Changing an antibody Fv against a DUF86 domain-containing protein

The target, a DUF86 domain-containing protein from Bacteroidota (possibly one domain of it): MKRNLGDRERLLHILEAIENIESFLESIDFDEFIGSKLHRAATERQLEIIGEATAAISDELKAKYAEVEWQPIKRFRNIIVHEYFGISIQILWGVVQKELPILKAQIQQIIKDLN

The starting antibody Fv: VH: QVQLQQSDAELVKPGASVKISCKASGYIFTKYAMHWVKQKPEQGLEWIGYIDFNNGKIKYNEKFKGKATLTADKSSSTAYMQLNSLTSEDSAVYFCKMGKFEYWGQGTTLTVSS VL: DIVMTQSQKFMSTSLGNRVSVTCKASQNILYQLAWFQQKPGQSPKTLIYSASTRFSGVPDRFTGSGSGTDFTLTINNVQSEDLAEYFCQQYFTSPYTFGGGTKLEIK

Co-folded model of the target and the binder:
């Protein structure tokens, strides 16, 4: 397999963005998340970074790890656009609390495999 | 590996204060808030509160305000819980816990005996 | 405060069986729920967070399910080392309350 330095860098950016979200929300419960535009905006920015980085991953790597959701960017952008209606705040929270841990574990395994 | 090493068991008289320590290792101390939990055999588990070392945020269960005071020393990666005006109702095992759910300390048994 | 109810305080089972421990929240907590295992004389250990995500090092025979108000911890192929007390805790809003616990025994 050809060495994909660009893919490795993008995977590290995804991991860093996930870890930033974890840090931002460590002491934040859902009621506080609803009441804090600052925490929501910071989270949304990191999700945009994740979406951009996953979109830029090579087709070769995406095919090798087809179980990963490589095209979350449309879904993340829809959540961000709809955040103002309250319903999207619960969906945003769900992405962070349920989906990002799965993605993080998958990205960590891929990084390990590329070494 | 994450380790939360708590101070030794305490036997104290009613009306005294005690300070329980929780020394953390194996992770970035400021990445996780430190939570405290009380356990009595017949009364189960009660959440006391947390201290977030990164931003200084402290939150208490209202039940424990005035009873418990949470502090930390970032330089030694150690969290502290002081319990004031002790009564027999404060006799319990007290745990520190890393984050919302990650790792538990070994517990510190407090016995308040007249 | 959110009341977490584990309606069965004691459960008995046989080795190899499947057992389910339930936890009900007095209001919607989404999936902000953890399950802990406490063996006699030991501190709690984390099994599940976010209602269904296994914590690092937890055997896959432990599974969590549910959301909203009704949550279940399922232990498949029960082993002798699974004899413990099981607690749920919500971390949706403070105070982060615990269920009363369920003691699992082997008959």
């Amino acid at each position: 397999m050809k060495r994909n330095l660009g893919d490795r860098e993008r995977l590290l950016h995804i991991l860093e963005a996930i870890e930033n979200i974890e840090s931002f929300l460590e002491s934040i419960d859902f009621d506080e998340f609803i009441g804090s535009k600052l925490h929501r905006a910071a989270t949304e920015r990191q999700l945009e970074i994740i979406g951009e980085a996953t979109a830029a991953i090579s087709d070769e790597l995406k095919a090798k790890y087809a179980e990963v959701e490589w095209q979350p960017i449309k879904r993340f952008r829809n959540i961000i656009v709809h955040e103002y209606f309250g319903i999207s705040i619960q969906i945003l929270w769900g992405v962070v609390q349920k989906e990002l841990p799965i993605l993080k574990a998958q990205i960590q395994q891929i990084i390990k495999d590329l070494n | 590996q994450v380790q939360l090493q708590q101070s030794d068991a305490e036997l104290v008289k009613p009306g005294a204060s005690v300070k329980i320590s929780c020394k953390a290792s194996g992770y970035i101390f400021t990445k996780y808030a430190m939570h405290w939990v009380k356990q009595k055999p017949e009364q189960g588990l009660e959440w006391i509160g947390y201290i977030d070392f990164n931003n200084g945020k402290i939150k208490y269960n209202e039940k424990f305000k005035g009873k418990a005071t949470l502090t930390a020393d970032k330089s030694s990666s150690t969290a502290y819980m002081q319990l004031n005006s002790l009564t027999s109702e404060d006799s319990a095992v007290y745990f520190c816990k890393m984050g919302k759910f990650e790792y538990w300390g070994q517990g510190t048994t407090l016995t308040v005996s007249s | 405060d959110i009341v977490m109810t584990q309606s069965q305080k004691f459960m008995s089972t046989s080795l190899g069986n499947r057992v389910s421990v339930t936890c009900k929240a007095s209001q919607n907590i989404l999936y902000q729920l953890a399950w802990f295992q406490q063996k006699p004389g030991q501190s709690p250990k984390t099994l599940i967070y976010s209602a269904s995500t296994r914590f690092s090092g937890v055997p896959d025979r432990f599974t969590g399910s549910g959301s909203g108000t009704d949550f279940t911890l399922t232990i498949n192929n029960v082993q002798s080392e699974d004899l413990a007390e099981y607690f749920c805790q919500q971390y949706f809003t403070s105070p982060y309350t615990f269920g009363g616990g369920t003691k699992l025994e082997i008959k």

The site has two parts. Target residues 25 to 32 run from a helix through a short loop into another helix, and include the acidic Glu26, Asp29, Asp31 and Glu32. A helical stretch nearby presents Gln90, Trp93, Gln97, Lys98 and Pro101. The heavy chain and light CDR3 face the first part, while light CDR1 and CDR2 face the second. Binder residues are labelled heavy or light and numbered sequentially along each chain.

All structures and effects here come from comparing computed models, and nothing is measured. Each mutant is built on and compared with the current lead, initially the starting design.

Q: If we swap in serine in place of heavy Ala33 and aspartate in place of heavy Lys100, is the binder predicted to hold the target any differently?

A: Yes, its predicted hold is far weaker, and the model cannot place it reliably. In the lead, the Ala33 backbone hydrogen-bonds to target Glu26, and Lys100 bonds to the backbone of target Ile28. Aspartate cannot donate that bond and brings negative charge to an acidic patch, a plausible cause, though the serine may contribute.

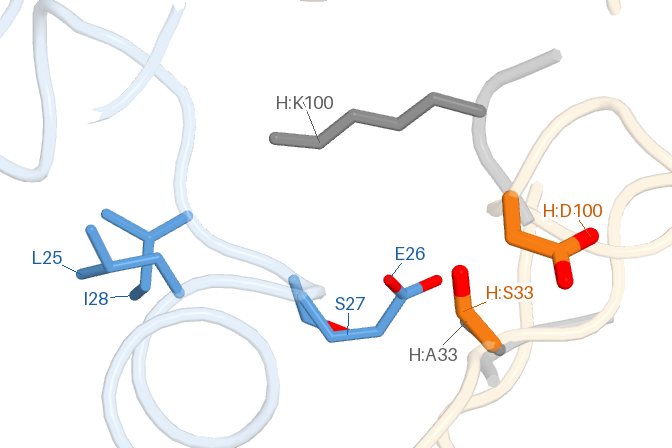
Heavy Ser33 and Asp100 overlaid on the lead's pose near target Glu26 and Ile28, with old side chains gray, new ones orange and target residues blue. Dashes in these pictures mark polar contacts in a single prediction; the text counts only contacts that most of the models share.

Q: With glutamine in place of heavy Tyr50 and histidine in place of light Ser50, should we expect improvement?

A: No, expect no meaningful change, so the lead stays. Glutamine keeps the tyrosine's hydrogen bond to the backbone of target Ser27 but not its packing. Histidine keeps the bond to the backbone of target Gln97, while those from light positions 50 and 52 to target Lys98 disappear. These contacts seem dispensable here.

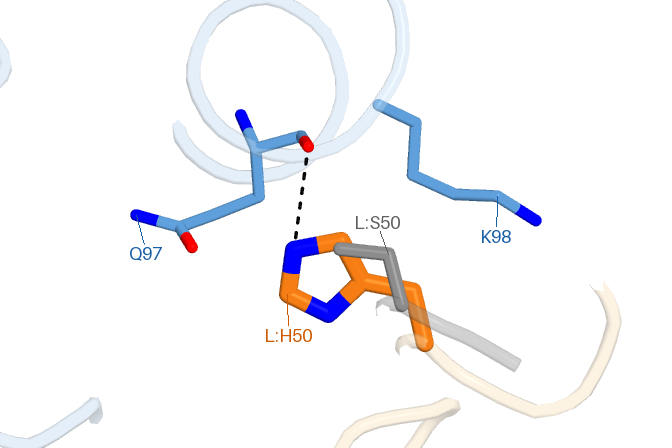
Histidine in place of light Ser50, beside target Gln97 and Lys98.

Q: Judge arginine in place of heavy Lys57 with histidine in place of light Phe92: does predicted binding drop?

A: Yes, it drops. Arginine retains the salt bridge to target Glu32 but loses the hydrogen bond to the backbone of target Ser27. Histidine keeps both the backbone bond and the packing with target Phe30, though light Leu30 slips off that ring. A more polar neighbour may suit Phe30 less well, but either change could be responsible.

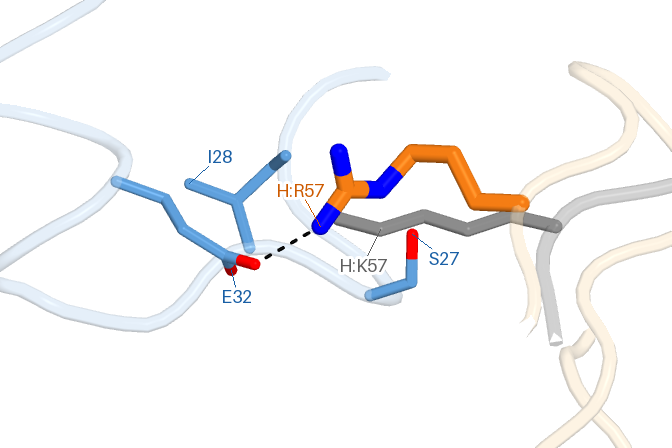
Arginine in place of heavy Lys57, near target Ser27 and Glu32.

Q: Do glycine in place of heavy Ala33 and isoleucine in place of light Leu30 make a better predicted binder?

A: No, a worse one. Glycine preserves the backbone bond to target Glu26, and isoleucine packs against target Gln90 where leucine met target Phe30. Heavy Lys59 even gains a salt bridge to target Asp29, so the contacts do not readily explain the decline.

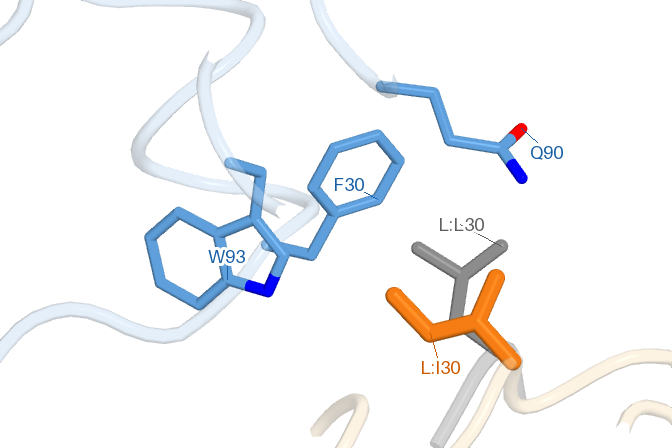
Isoleucine in place of light Leu30, with target Phe30, Gln90 and Trp93.

Q: With proline in place of heavy Ala33 and alanine in place of light Gln32, does the modelled hold change?

A: Yes, it weakens greatly, and no dependable pose emerges. Proline lacks the backbone NH that alanine can offer target Glu26. Alanine at light 32 cannot reproduce the glutamine's hydrogen bond to target Trp93 and has little bulk to pack against Trp93 and Gln97. Either loss could matter.

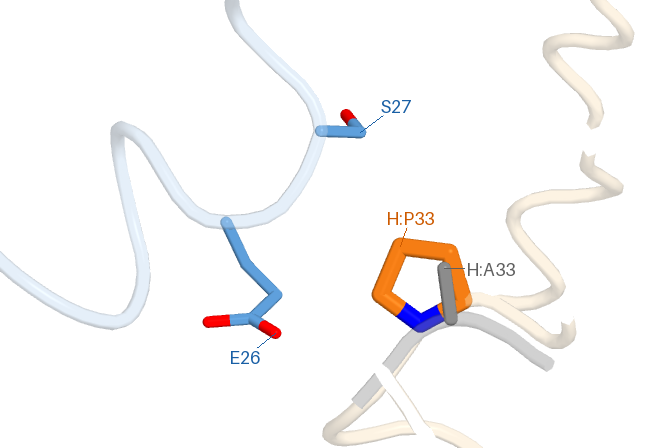
Proline in place of heavy Ala33, beside target Glu26 and Ser27.

Q: If we introduce arginine in place of both light Tyr31 and light Gln32, should we expect improvement?

A: No, expect a steep decline, with the binder's placement uncertain. Tyr31 lies against target Trp93, Gly94, Gln97 and Lys98 and hydrogen-bonds to the helix backbone, while Gln32 bonds to Trp93. Long, positive side chains probably fit poorly here, especially near target Lys98.

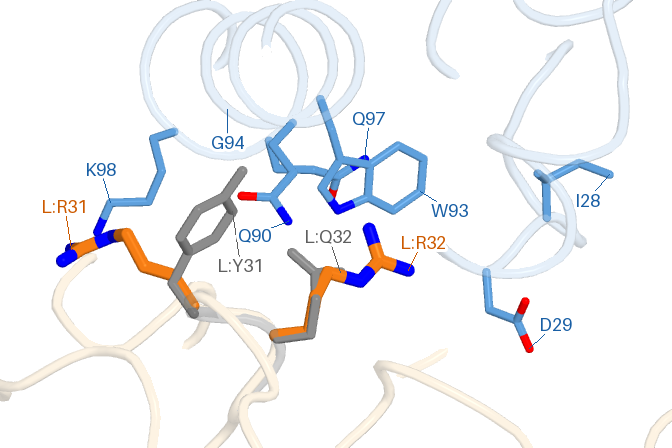
Light Arg31 and Arg32 overlaid on the lead's pose, near target Trp93, Gly94, Gln97 and Lys98.

Q: Judge leucine in place of heavy Lys100: does predicted binding drop?

A: Yes, sharply, and the model finds no convincing arrangement. This lone change in heavy CDR3 removes the amine that bonds to the backbone of target Ile28. Like the earlier aspartate, leucine offers neither a side-chain donor nor a positive charge, which suggests that one or both are needed here.

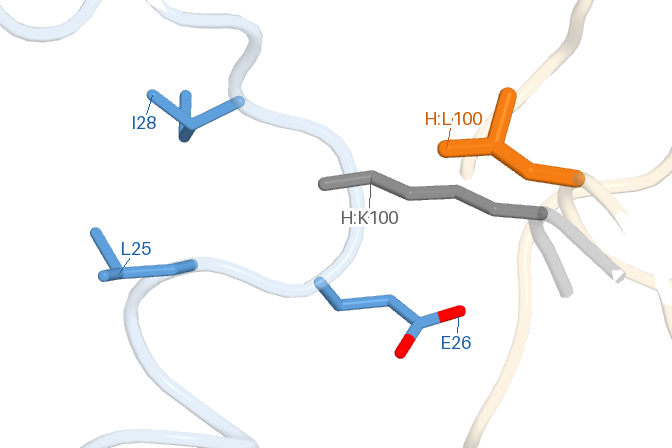
Leucine in place of heavy Lys100, near target Leu25, Glu26 and Ile28.

Q: Do glutamine in place of heavy Gly99 and phenylalanine in place of light Tyr96 make a better predicted binder?

A: No, a far worse one, without a trustworthy pose. Gly99 only grazes target Glu26, but a side chain there could disturb neighbouring heavy Lys100. Phenylalanine lacks the hydroxyl with which Tyr96 bonds to target Asp29. This mutant cannot separate the two effects.

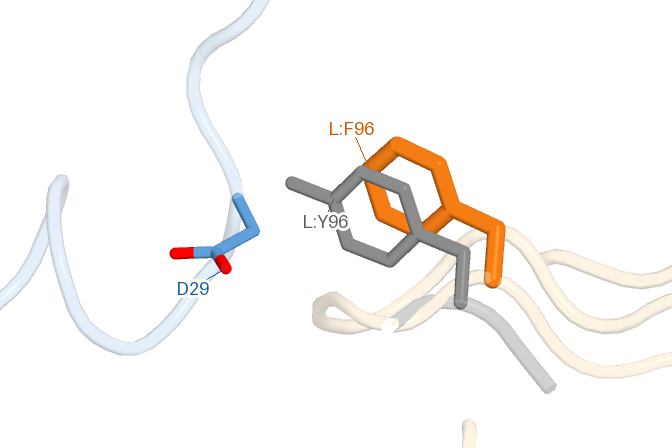
Phenylalanine in place of light Tyr96, beside target Asp29.

Q: If we swap in lysine in place of heavy Tyr32, is the binder predicted to hold on any differently?

A: Yes, it holds better in the model and becomes the current lead. Tyrosine only packs against target Glu26, whereas lysine keeps that packing and adds a salt bridge, the likely source of the gain. Heavy Lys31 also no longer sits near the like-charged target Lys104, although heavy Glu102 now approaches Glu26.

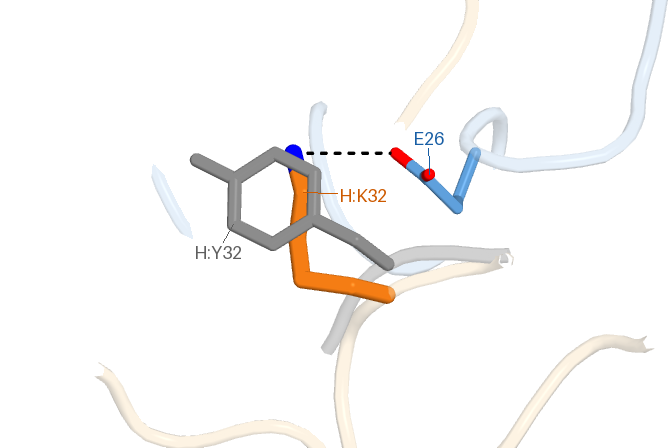
Lysine in place of heavy Tyr32, beside target Glu26.

Q: With arginine in place of heavy Tyr50 and threonine in place of light Tyr31, should we expect improvement?

A: No, expect a decline. Arginine keeps the contacts with target Ser27 and forms a salt bridge to target Glu32, but heavy Lys57 loses its bonds to both, so the bridge merely changes hands. The small threonine packs only on target Lys98, giving up the tyrosine's contacts with target Trp93, Gly94 and Gln97. Both effects may count.

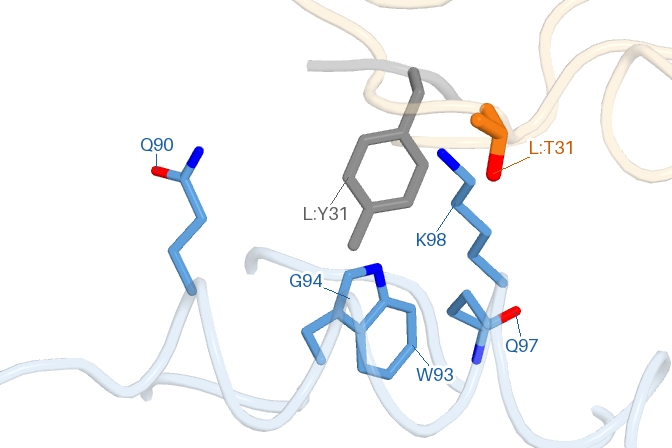
Threonine in place of light Tyr31, facing target Trp93, Gly94, Gln97 and Lys98.

Q: Judge isoleucine in place of light Phe92 with arginine in place of light Thr93: does predicted binding drop?

A: No, it climbs, and both changes join the current lead. Isoleucine still packs on target Phe30, and its backbone bonds to those of target Phe30 and Asp31. Threonine was only brushing target Asp29 and Asp31 in the preceding lead, whereas arginine packs against Asp31 and forms a salt bridge. Charge pairing plausibly helps, but the credit belongs to the pair.

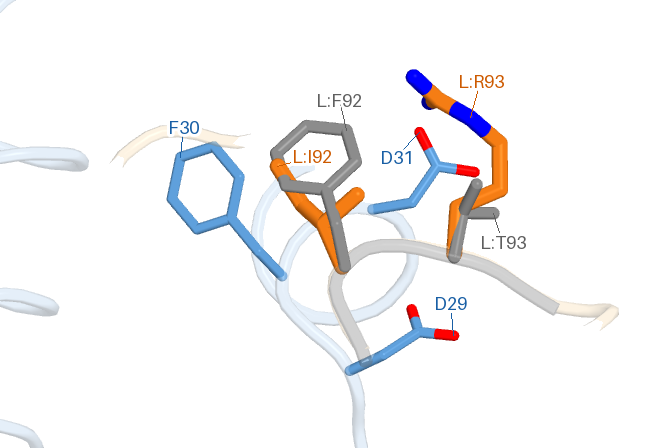
Light Ile92 and Arg93 in place of Phe92 and Thr93, along target Asp29, Phe30 and Asp31.

Q: Do glycine in place of heavy Ala33 and phenylalanine in place of light Tyr31 make a better predicted binder?

A: No, a worse one. Glycine loses the alanine's backbone bond and packing with target Glu26. Phenylalanine still covers the target helix but, without a hydroxyl, drops the bond to the backbone of target Gly94. Both mutants with heavy Gly33 decline, hinting that the methyl group helps, though neither tests it alone.

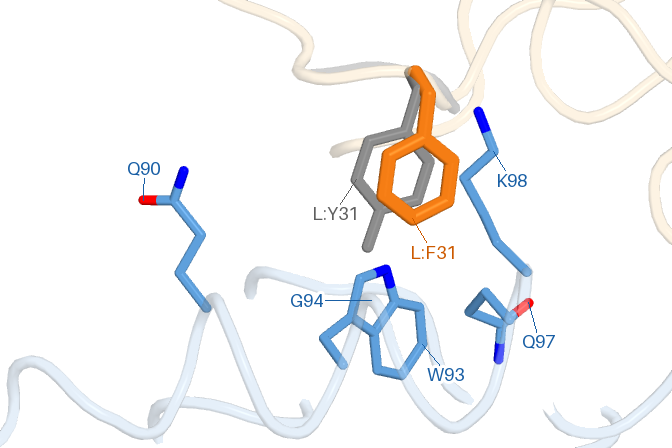
Phenylalanine in place of light Tyr31, against target Trp93, Gly94, Gln97 and Lys98.

Q: With phenylalanine in place of heavy Gly99, does the modelled hold change?

A: Yes, it weakens. The ring makes hardly more contact with target Glu26 than glycine does, and heavy Lys100 loses its bond to the backbone of target Ile28. As with glutamine earlier, a side chain here may distort the loop that positions the lysine.

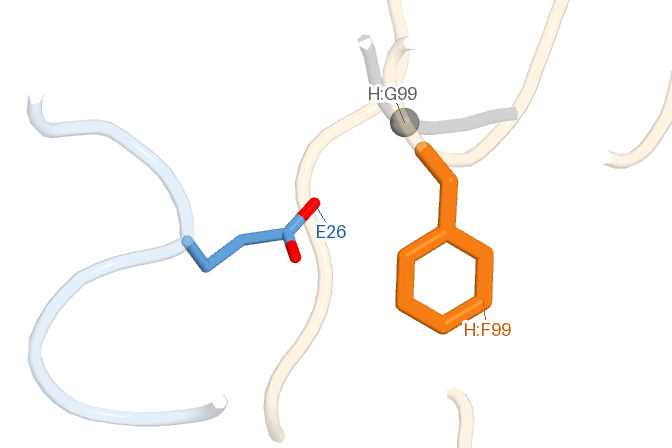
Phenylalanine in place of heavy Gly99, near target Glu26.

Q: If we introduce tyrosine in place of heavy Lys57 and phenylalanine in place of light Tyr96, should we expect improvement?

A: No, expect a large decline. The neutral Tyr57 gives up both the salt bridge to target Glu32 and the bond to the backbone of target Ser27. Phe96 still packs on target Asp29 but cannot hydrogen-bond to it. Heavy Lys100 also loses a bond to the backbone of target Leu25. Stripping polar partners from this acidic stretch is probably costly.

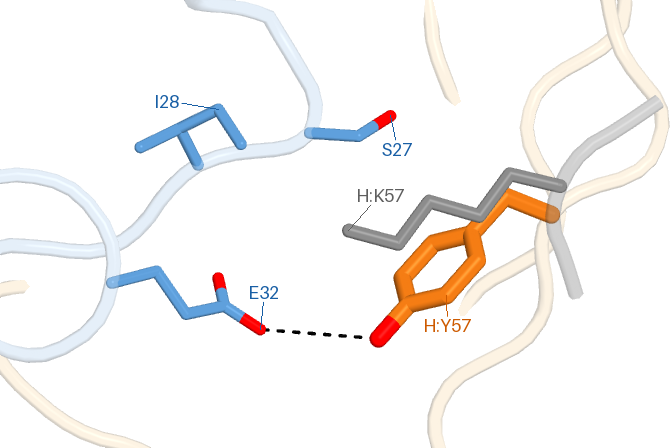
Tyrosine in place of heavy Lys57, near target Ser27 and Glu32.

Q: Judge tryptophan in place of light Tyr91 with leucine in place of light Ile92: does predicted binding drop?

A: No, it holds steady, and the lead is kept. Tyr91 only skims target Asp29, and tryptophan finds no lasting contact. Leucine keeps the packing and backbone bond with target Phe30, but not the bond to target Asp31. Heavy Lys32 loses target Glu26, perhaps offset by extra packing from light CDR1 on target Gln90, Gly94 and Gln97.

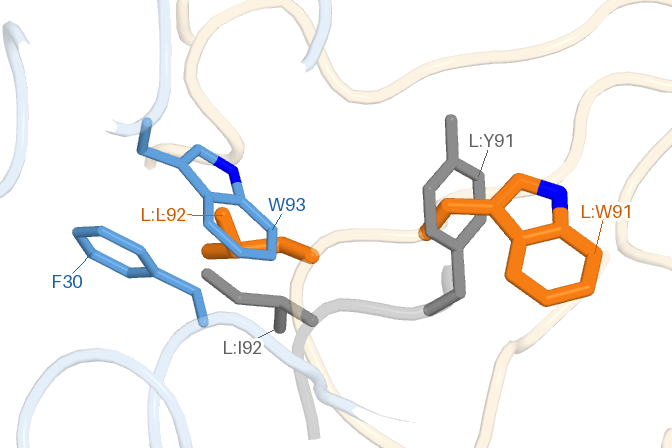
Light Trp91 and Leu92 in place of Tyr91 and Ile92, with target Phe30 and Trp93.

Q: Do phenylalanine in place of heavy Tyr50 and aspartate in place of light Gln32 make a better predicted binder?

A: Yes, they do, and this mutant becomes the current lead. Phenylalanine keeps the packing on target Ser27 without the hydrogen bond. Aspartate, a good acceptor for an indole NH, keeps the bond to target Trp93, and its packing shifts to target Gln97. Heavy Lys59 gains a salt bridge to target Asp29 and light Tyr49 packs on target Pro101, while light Tyr31 loses its contacts with target Trp93 and Gly94. These trades leave the source of the gain unclear.

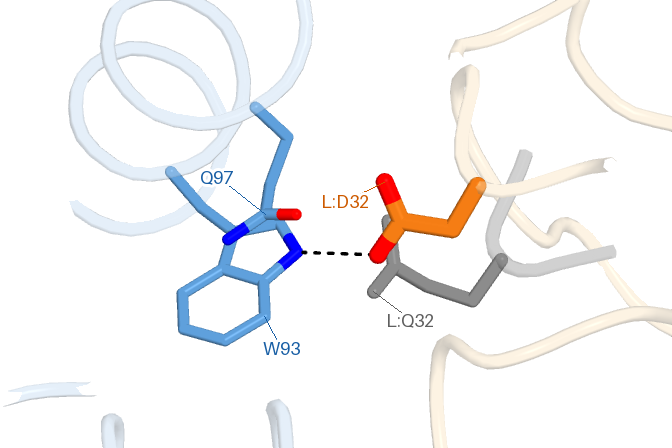
Aspartate in place of light Gln32, beside target Trp93 and Gln97.

Q: If we swap in threonine in place of light Ser94, is the binder predicted to hold on any differently?

A: Not really, so serine stays. Both residues bond to target Asp29 through backbone and side chain. The hydroxyl is preserved, and the extra methyl seems to add nothing.

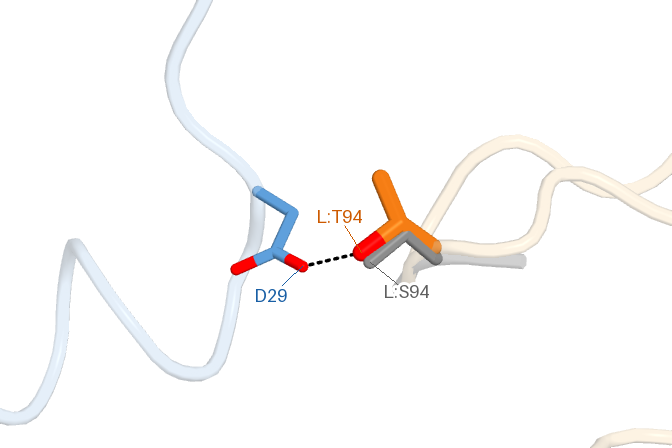
Threonine in place of light Ser94, beside target Asp29.

Q: With lysine in place of light Tyr49 and arginine in place of light Tyr96, should we expect improvement?

A: No, expect a decline. At framework position 49, lysine largely loses the ring's packing on target Pro101. Arg96 makes no stable target contact where tyrosine packed on target Asp29, despite its complementary charge. Heavy Lys32 also loses its salt bridge, and heavy Lys100 its bond to target Ile28. Positive charge apparently needs the right geometry to help.

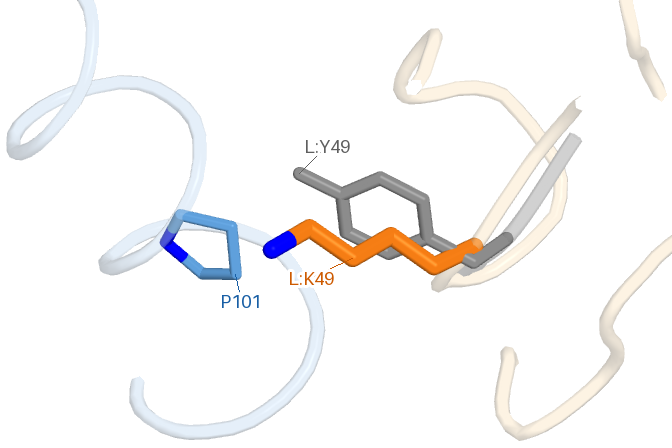
Lysine in place of light Tyr49, near target Pro101.

The best design overall carries heavy Lys32 and Phe50 with light Asp32, Ile92 and Arg93. It is predicted to bind far better than the start, with a confidently modelled interface.

The final sequence: VH: QVQLQQSDAELVKPGASVKISCKASGYIFTKKAMHWVKQKPEQGLEWIGFIDFNNGKIKYNEKFKGKATLTADKSSSTAYMQLNSLTSEDSAVYFCKMGKFEYWGQGTTLTVSS VL: DIVMTQSQKFMSTSLGNRVSVTCKASQNILYDLAWFQQKPGQSPKTLIYSASTRFSGVPDRFTGSGSGTDFTLTINNVQSEDLAEYFCQQYIRSPYTFGGGTKLEIK

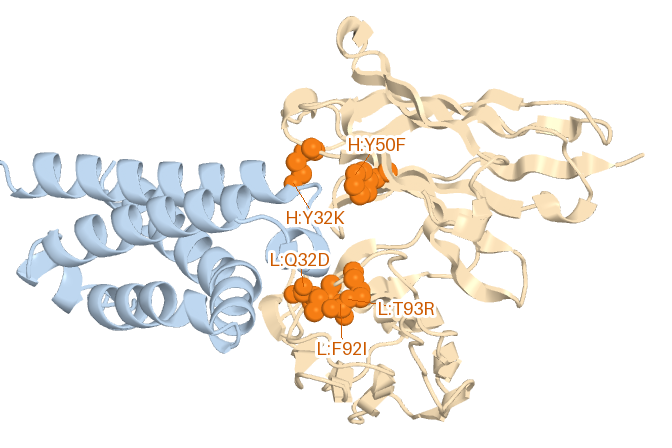
The whole final complex, with the target pale blue, the binder pale orange and side chains that differ from the start as orange spheres.

The predictions favor well-placed positive side chains along the target's acidic stretch: heavy Lys32 at Glu26, heavy Lys57 and Lys59 at Glu32 and Asp29, and light Arg93 at Asp31. Changes made alone give the clearest evidence, supporting lysine at heavy 32 and 100 and glycine at heavy 99. Paired changes suggest keeping heavy Ala33 and light Tyr96. Target Asp29 accepts serine or threonine at light 94, and target Phe30 seems to suit an aliphatic residue at light 92. Heavy Asp52 hydrogen-bonds to target Ser27 but is untested, while the hydroxyl at heavy 50 appears dispensable.

Along the target's other helical stretch, the models favor tyrosines at light 31 and 49, against Lys98 and Pro101, and a hydrogen-bond acceptor at light 32 for Trp93. They argue against removing the amine at heavy 100, adding bulk at heavy 99 and, more tentatively, placing proline or glycine at heavy 33 or long positive side chains at light 31, 32, 49 and 96.